Sequence changes in a minibinder against a Bacillales NUDIX protein

The starting design is an 87-residue minibinder modeled against a NUDIX domain-containing protein from Bacillales.

Target sequence: MIRTVSLCVIRRGEELLLEEFFDEDVGITYYRPIGGTVEYGESSKITVIREVKEEIDADISEPILIGIIENIFNYQDQIGHENDFIYEAELNL

Starting design: REPERVLVARKEPVDPEEAARARAAAEAARDAGRLGPGRIALPSDDPNVVSRWYVPDEDGDEAPLYIRLRDDDGRLRVFRVRPIPAQ

Backbone model:
Amino acid sequence: MIRTVSLCVIRRGEELLLEEFFDEDVGITYYRPIGGTVEYGESSKITVIREVKEEIDADISEPILIGIIENIFNYQDQIGHENDFIYEAELNL
Amino acid sequence: REPERVLVARKEPVDPEEAARARAAAEAARDAGRLGPGRIALPSDDPNVVSRWYVPDEDGDEAPLYIRLRDDDGRLRVFRVRPIPAQ
């Protein structure tokens, strides 16, 4: 199955917000911009707005689409496949 | 699946030689199985697309993030992104 993911680079100058993850299979901590899976019937833009609200209870400026990343990888002898919509925004303080 | 937490990180631009080394290191780590499941596959060598990849550090307990994004001047640059320590 191909997943659609939406990620939002939330920046202020040279600083940005990241989600921190721990991968137990390899013992590695890694990071990505805030976001998540695009759900059926939801646009990628609304997804990042919703995910930021859920993760940190914050509102953001109108997200701007800045790119799409094709992410094809191996996972436990299976192919993982996702398309990442990459947005940029600022926190509304 | 769920993040451990959200944190602040700092992006620092890297020169093209460091960007190339970081990409090659990410490819080597992926080929050796060190990036684990759920890590990104590297995009093509197209320098005109947004991209992200990871390079596990030498100790193997953290994988710093690299991102290619447009900077304020409208040009794509590669940044090394590191969490800001809680201190």

The binder's first strand, Glu4 to Lys11, pairs through backbone hydrogen bonds with target Glu14 to Glu20. Its second strand reaches target Tyr31 and Asp84, and a later loop bonds to the backbone of target Thr29. All structures and binding effects described here are computed, not measured. The starting design serves as the current lead until a mutant outperforms it.

(1) For G36A/D71L, the predicted binding verdict is strongly unfavorable. Binder Gly36 only grazes target Asp23 and Val26, and binder Asp71 has no persistent contact. The mutant cannot be placed reliably. These sparse contacts do not explain the loss, which may involve the binder's own fold.

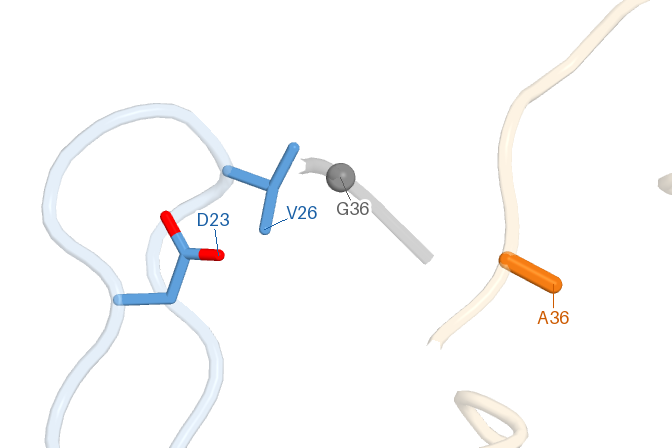
G36A overlaid on the earlier pose, with the old residue gray, the new one orange, and target Asp23 and Val26 blue. Dashes in these pictures mark polar contacts in a single prediction; the discussion ignores those that don't recur across predictions.

(2) The modeled complex suggests that P3I/E4K loosens binding. Binder Ile3 gives up proline's packing against target Glu19, Phe21 and Glu55 for a backbone bond to target Phe22. Binder Lys4 forms salt bridges with target Glu19 and Glu55 but loses the backbone bond to target Glu20. The new charge pairs apparently do not repay the disturbed strand pairing and packing.

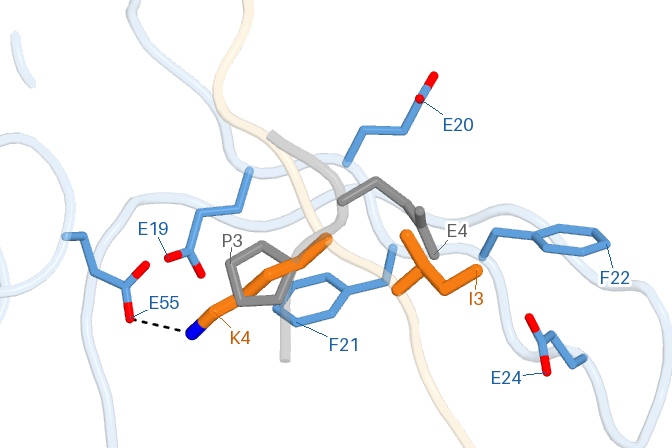
P3I/E4K near target Glu19, Glu20, Phe21, Phe22 and Glu55.

(3) The binder bearing P3V/L7E is predicted to engage the target far less tightly than the current lead, and its pose is uncertain. Binder Leu7 lies mid-strand against target Glu20 and Tyr31, where a glutamate could be repelled by the neighboring acid. Replacing binder Pro3 may also contribute.

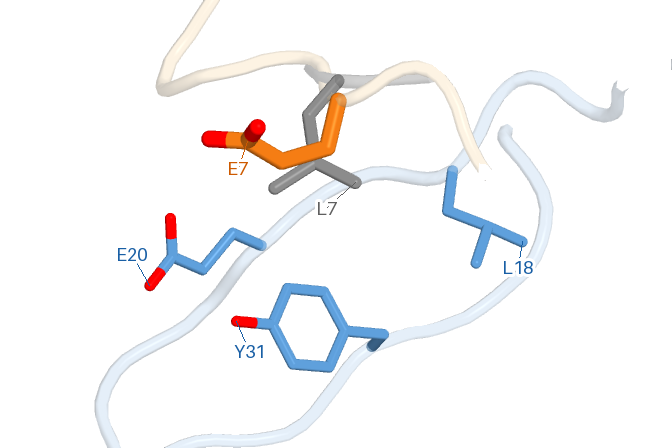
L7E near target Leu18, Glu20 and Tyr31.

(4) V6A/R70K has an unfavorable predicted effect on binding. Binder Val6 rests against target Ile34 and Ile56, a hydrophobic patch that alanine scarcely reaches. Binder Lys70 adds a backbone hydrogen bond to target Arg11, but the pose moves and packing is lost at target Glu20, Tyr30 and Ile69. Underfilling the patch is a plausible cause.

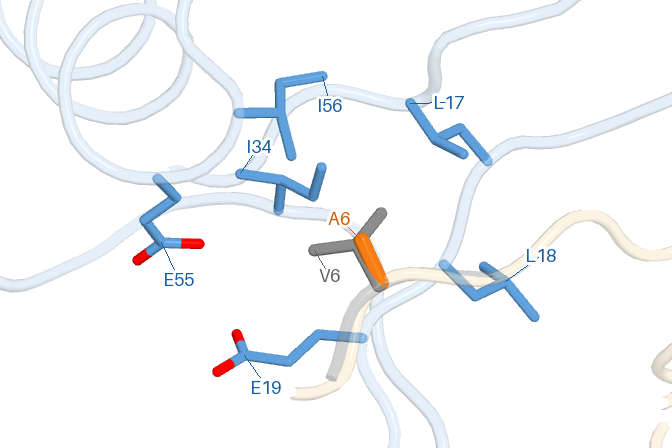
V6A near target Leu18, Glu19, Ile34 and Ile56.

(5) The model suggests that P3T/L7D greatly loosens binding and leaves no dependable pose. As in mutant 3, an acid replaces binder Leu7 beside target Glu20, and aspartate is also a poor strand former. Both mutants remove binder Pro3 too, so the two positions' effects cannot be separated.

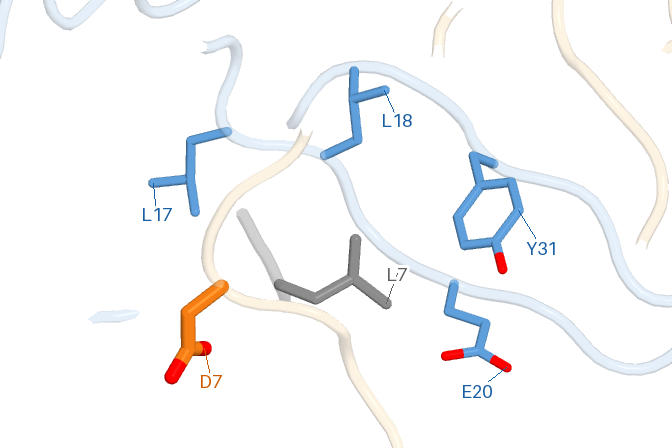
L7D near target Leu18, Glu20 and Tyr31.

(6) The G33E/D71N mutant is expected to bind far less tightly than the current lead, with no reliable placement. Binder Gly33 only brushes target Val26, so lost contacts offer little explanation. Like mutant 1, it replaces both a loop glycine and binder Asp71, either of which might support the fold.

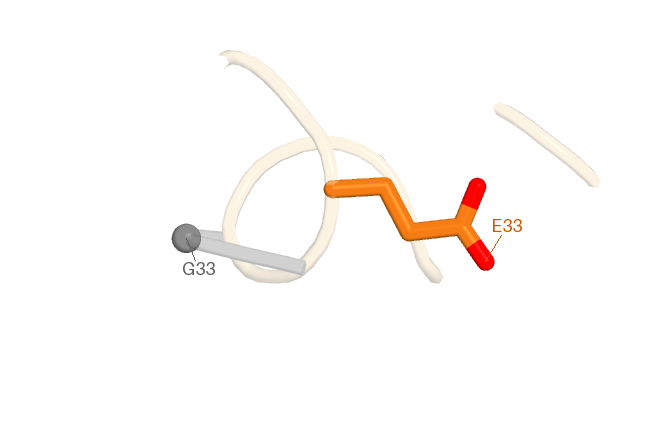
G33E overlaid on the earlier pose, with no target residue close enough to draw.

(7) For K11M/Y54N, the computed verdict is favorable. Binder Lys11 forms a salt bridge with target Glu14 but sits near the like charge of target Arg11. Neutral Met11 gives up the bridge, packs against target Arg11 and Leu16, and keeps the backbone bond to target Glu14. Binder Asn54 retains tyrosine's hydrogen bond to the backbone of target Tyr31 without its ring packing. Relieved repulsion may explain the gain, although neither change is tested alone. Both carry forward as the current lead.

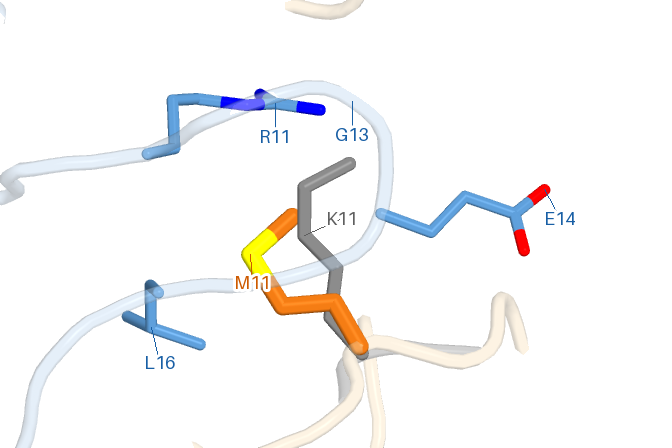
K11M near target Arg11, Glu14 and Leu16.

(8) The modeled complex suggests that R10K/R39K leaves binding essentially unchanged. Binder Lys10 loses arginine's salt bridge to target Glu15. Binder Lys39 loses the bridge to target Asp23 but still packs against it and target Tyr30. New packing elsewhere, including binder Pro56 against target Ile28, may compensate. The current lead stands.

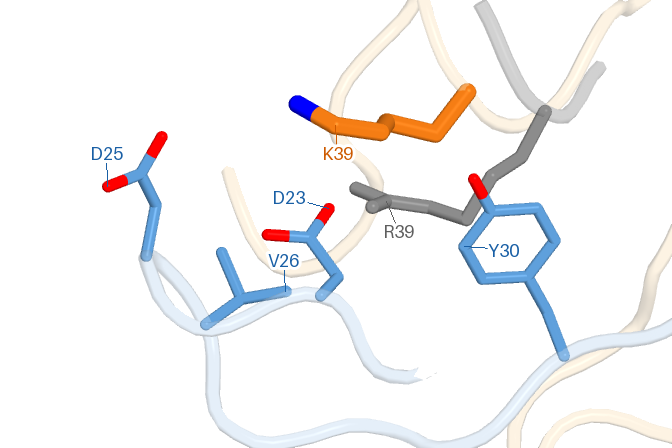
R39K near target Asp23, Val26 and Tyr30.

(9) The binder bearing R52Y/D61T is predicted to engage the target more tightly than the current lead. Binder Tyr52 trades arginine's salt bridges with target Glu82 and Asp84 for a hydrogen bond to Asp84, while still packing against target Leu7 and Ile69. A ring tipped with a hydroxyl plausibly suits this partly hydrophobic, partly acidic site. Binder Thr61 preserves the backbone bond to target Thr29. Both changes join the current lead.

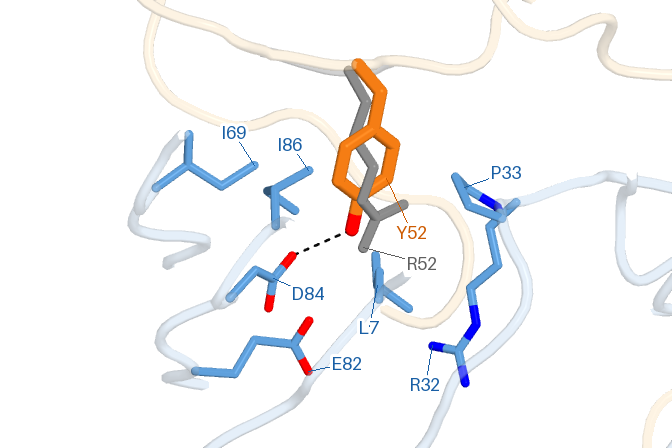
R52Y near target Leu7, Ile69, Glu82 and Asp84.

(10) For R1Q/E62R, the predicted verdict is neutral. Binder Gln1 improves on arginine's glancing contact with target Phe21 and hydrogen bonds to target Tyr30 and the Phe22 backbone. Binder Arg62 keeps a hydrogen bond to target Tyr31 and adds a salt bridge to target Glu20. Packing against target Tyr31 is lost at this position, as is that of binder Arg39 against target Tyr30, possibly canceling the gains.

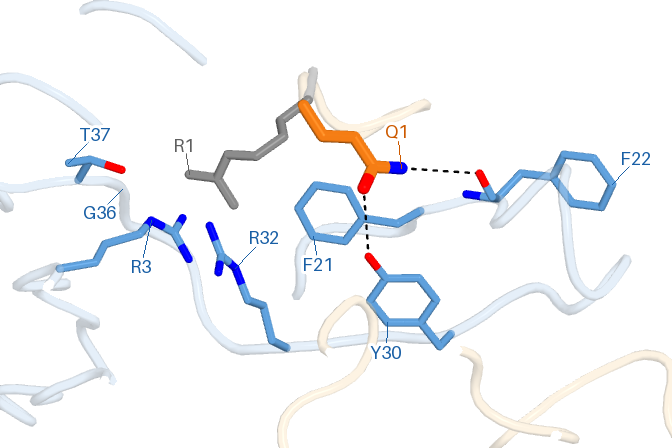
R1Q near target Phe21, Phe22 and Tyr30.

(11) Modeling suggests that R1Q/G38D makes no appreciable difference to binding. Binder Gln1 again packs against target Phe21, this time without the hydrogen bonds. Binder Asp38, like the glycine before it, only skims the surface near target Phe73. Both positions appear peripheral.

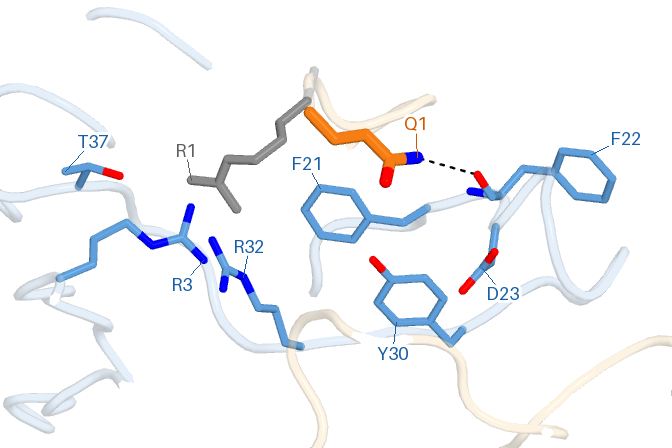
R1Q near target Arg3, Phe21 and Phe22.

(12) The E4D/V50R mutant is expected to bind less tightly than the current lead. The shorter binder Asp4 keeps its backbone bond to target Glu20 and gains a bond to the Phe22 backbone, but stops packing against either. Binder Arg50 bonds to the backbone of target Ile66 yet loses valine's contact with target Ile86. The added polar bonds seem a poor exchange for packing.

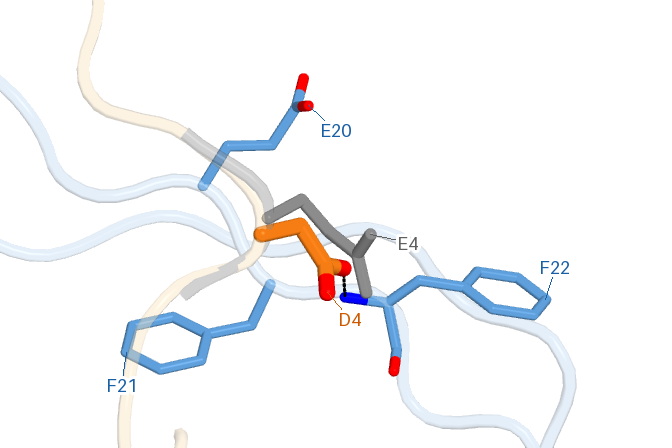
E4D near target Glu20, Phe21 and Phe22.

(13) For P37K/E62K, the computed verdict is neutral. Binder Lys37 packs against target Tyr75 as proline does. Binder Lys62 loses glutamate's hydrogen bond and close packing with target Tyr31. Together with mutant 10, this suggests that position 62 tolerates either charge.

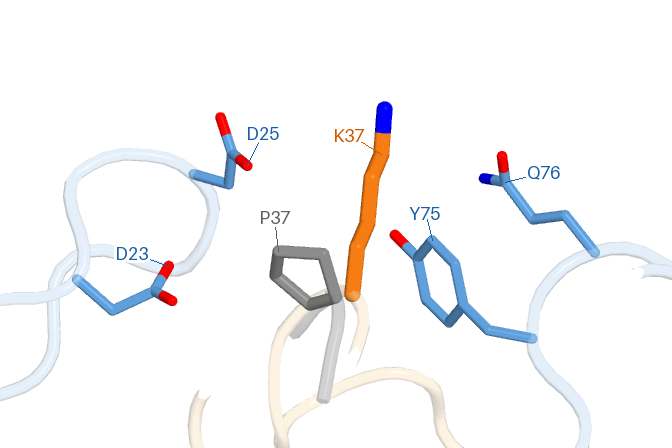
P37K near target Asp23, Asp25 and Tyr75.

(14) The modeled complex suggests that A63V/P64A loosens binding. Binder Val63 loses alanine's backbone bond to target Thr29, and binder Ala64 loses proline's light contact with target Tyr31. The bonds from binder Thr61 to target Thr29 and binder Glu62 to target Tyr31 also disappear, suggesting a change in loop shape.

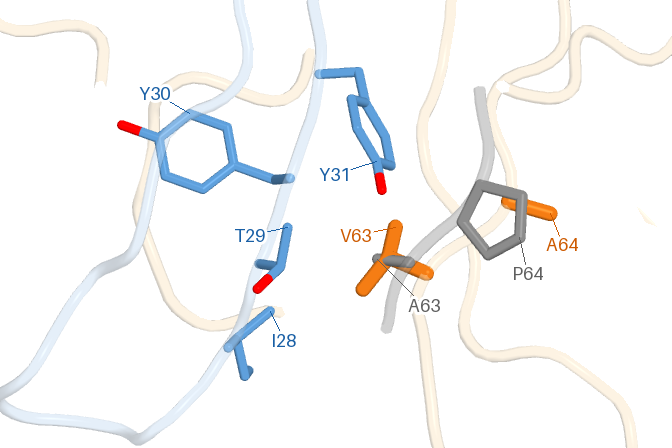
A63V/P64A near target Ile28, Thr29, Tyr30 and Tyr31.

(15) The binder bearing V49T/A63V is predicted to hold the target less tightly than the current lead. Binder position 49 makes no lasting contact as either residue. Binder Val63 keeps the bond to target Thr29 here and packs against target Ile28, while binder Pro56 loses its contact with Ile28, as in mutant 14. A branched residue may crowd this loop, although A63V is never tested alone.

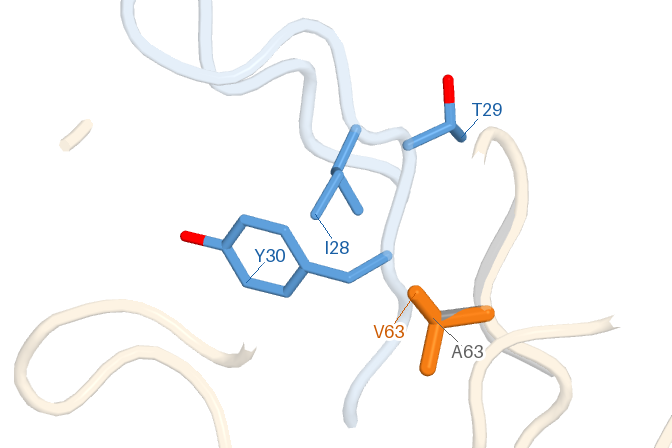
A63V near target Ile28, Thr29 and Tyr30.

(16) For V6Y/I67Y, the predicted verdict is strongly unfavorable. Binder Tyr6 keeps valine's contacts with target Ile34 and Ile56, reaches target Glu19 and hydrogen bonds to target Glu55. Binder Tyr67 packs against target Val9, Leu16 and Pro33, where isoleucine makes little contact. However, binder Tyr52 loses its bond to target Asp84, and binder Arg10 its salt bridge to target Glu14. The two rings may be too bulky for the surfaces to seat properly.

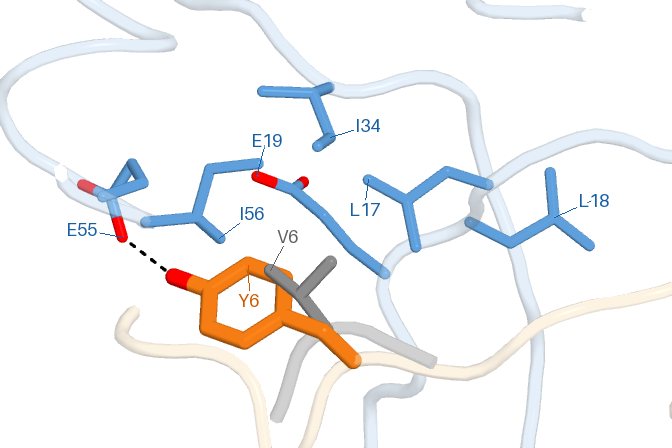
V6Y near target Glu19, Ile34, Glu55 and Ile56.

(17) The model suggests that L7F/T61D leaves binding about the same. Binder Phe7 keeps leucine's contacts with target Leu18 and Glu20 and extends to target Tyr31. Restored binder Asp61 makes the same backbone bond to target Thr29 as threonine. Unless the two changes offset each other, this points to Tyr52 as the main source of the gain in mutant 9.

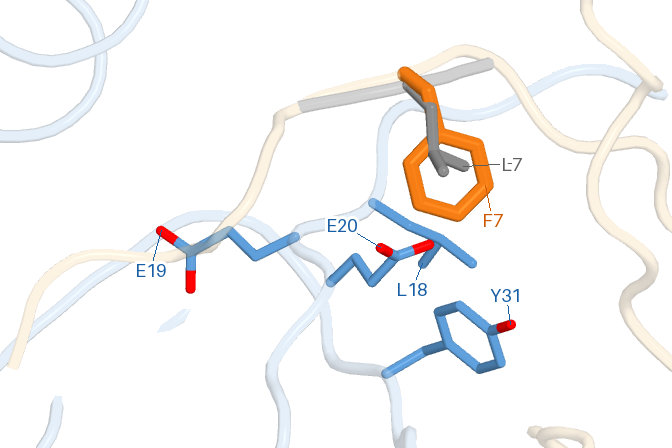
L7F near target Leu18, Glu20 and Tyr31.

The best design overall is mutant 9, carrying K11M/R52Y/Y54N/D61T. Its interface is modeled with confidence, and it is predicted to bind far better than the starting design.

Final design: REPERVLVARMEPVDPEEAARARAAAEAARDAGRLGPGRIALPSDDPNVVSYWNVPDEDGTEAPLYIRLRDDDGRLRVFRVRPIPAQ

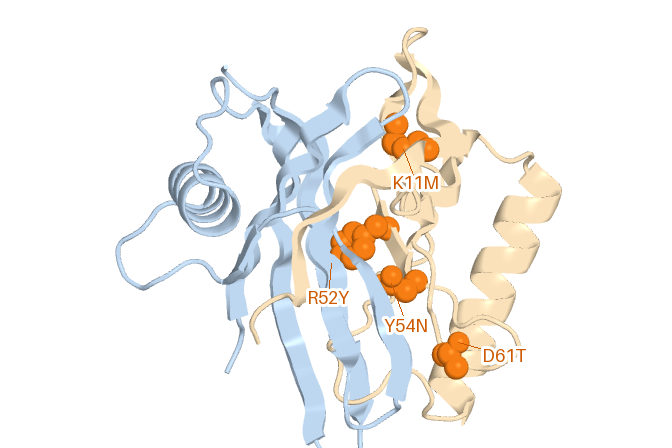
The final complex, with the target pale blue, the binder pale orange and side chains that differ from the start as orange spheres.

The predictions favor a binder that pairs a strand with target Glu14 to Glu20 and holds target Thr29 through loop backbone bonds. Along that strand and just before it, they favor Pro3 and Glu4 against target Phe21, valine at position 6 against target Ile34 and Ile56, leucine or phenylalanine at 7, and neutral methionine at 11 beside target Arg11. Elsewhere they favor binder Val50 against target Ile66 and Ile86, Tyr52 spanning target Leu7, Ile69 and Asp84, a hydrogen-bonding residue at 54 for the target Tyr31 backbone, and small Ala63. Binder positions 1, 37, 38, 61 and 62 appear tolerant.

Because changes come in pairs, these preferences remain inferences. The predictions argue against acids at binder position 7, much smaller or larger residues at 6, and replacing Gly33 or Gly36 together with Asp71. They also discourage adding salt bridges or hydrogen bonds at the cost of packing and backbone pairing.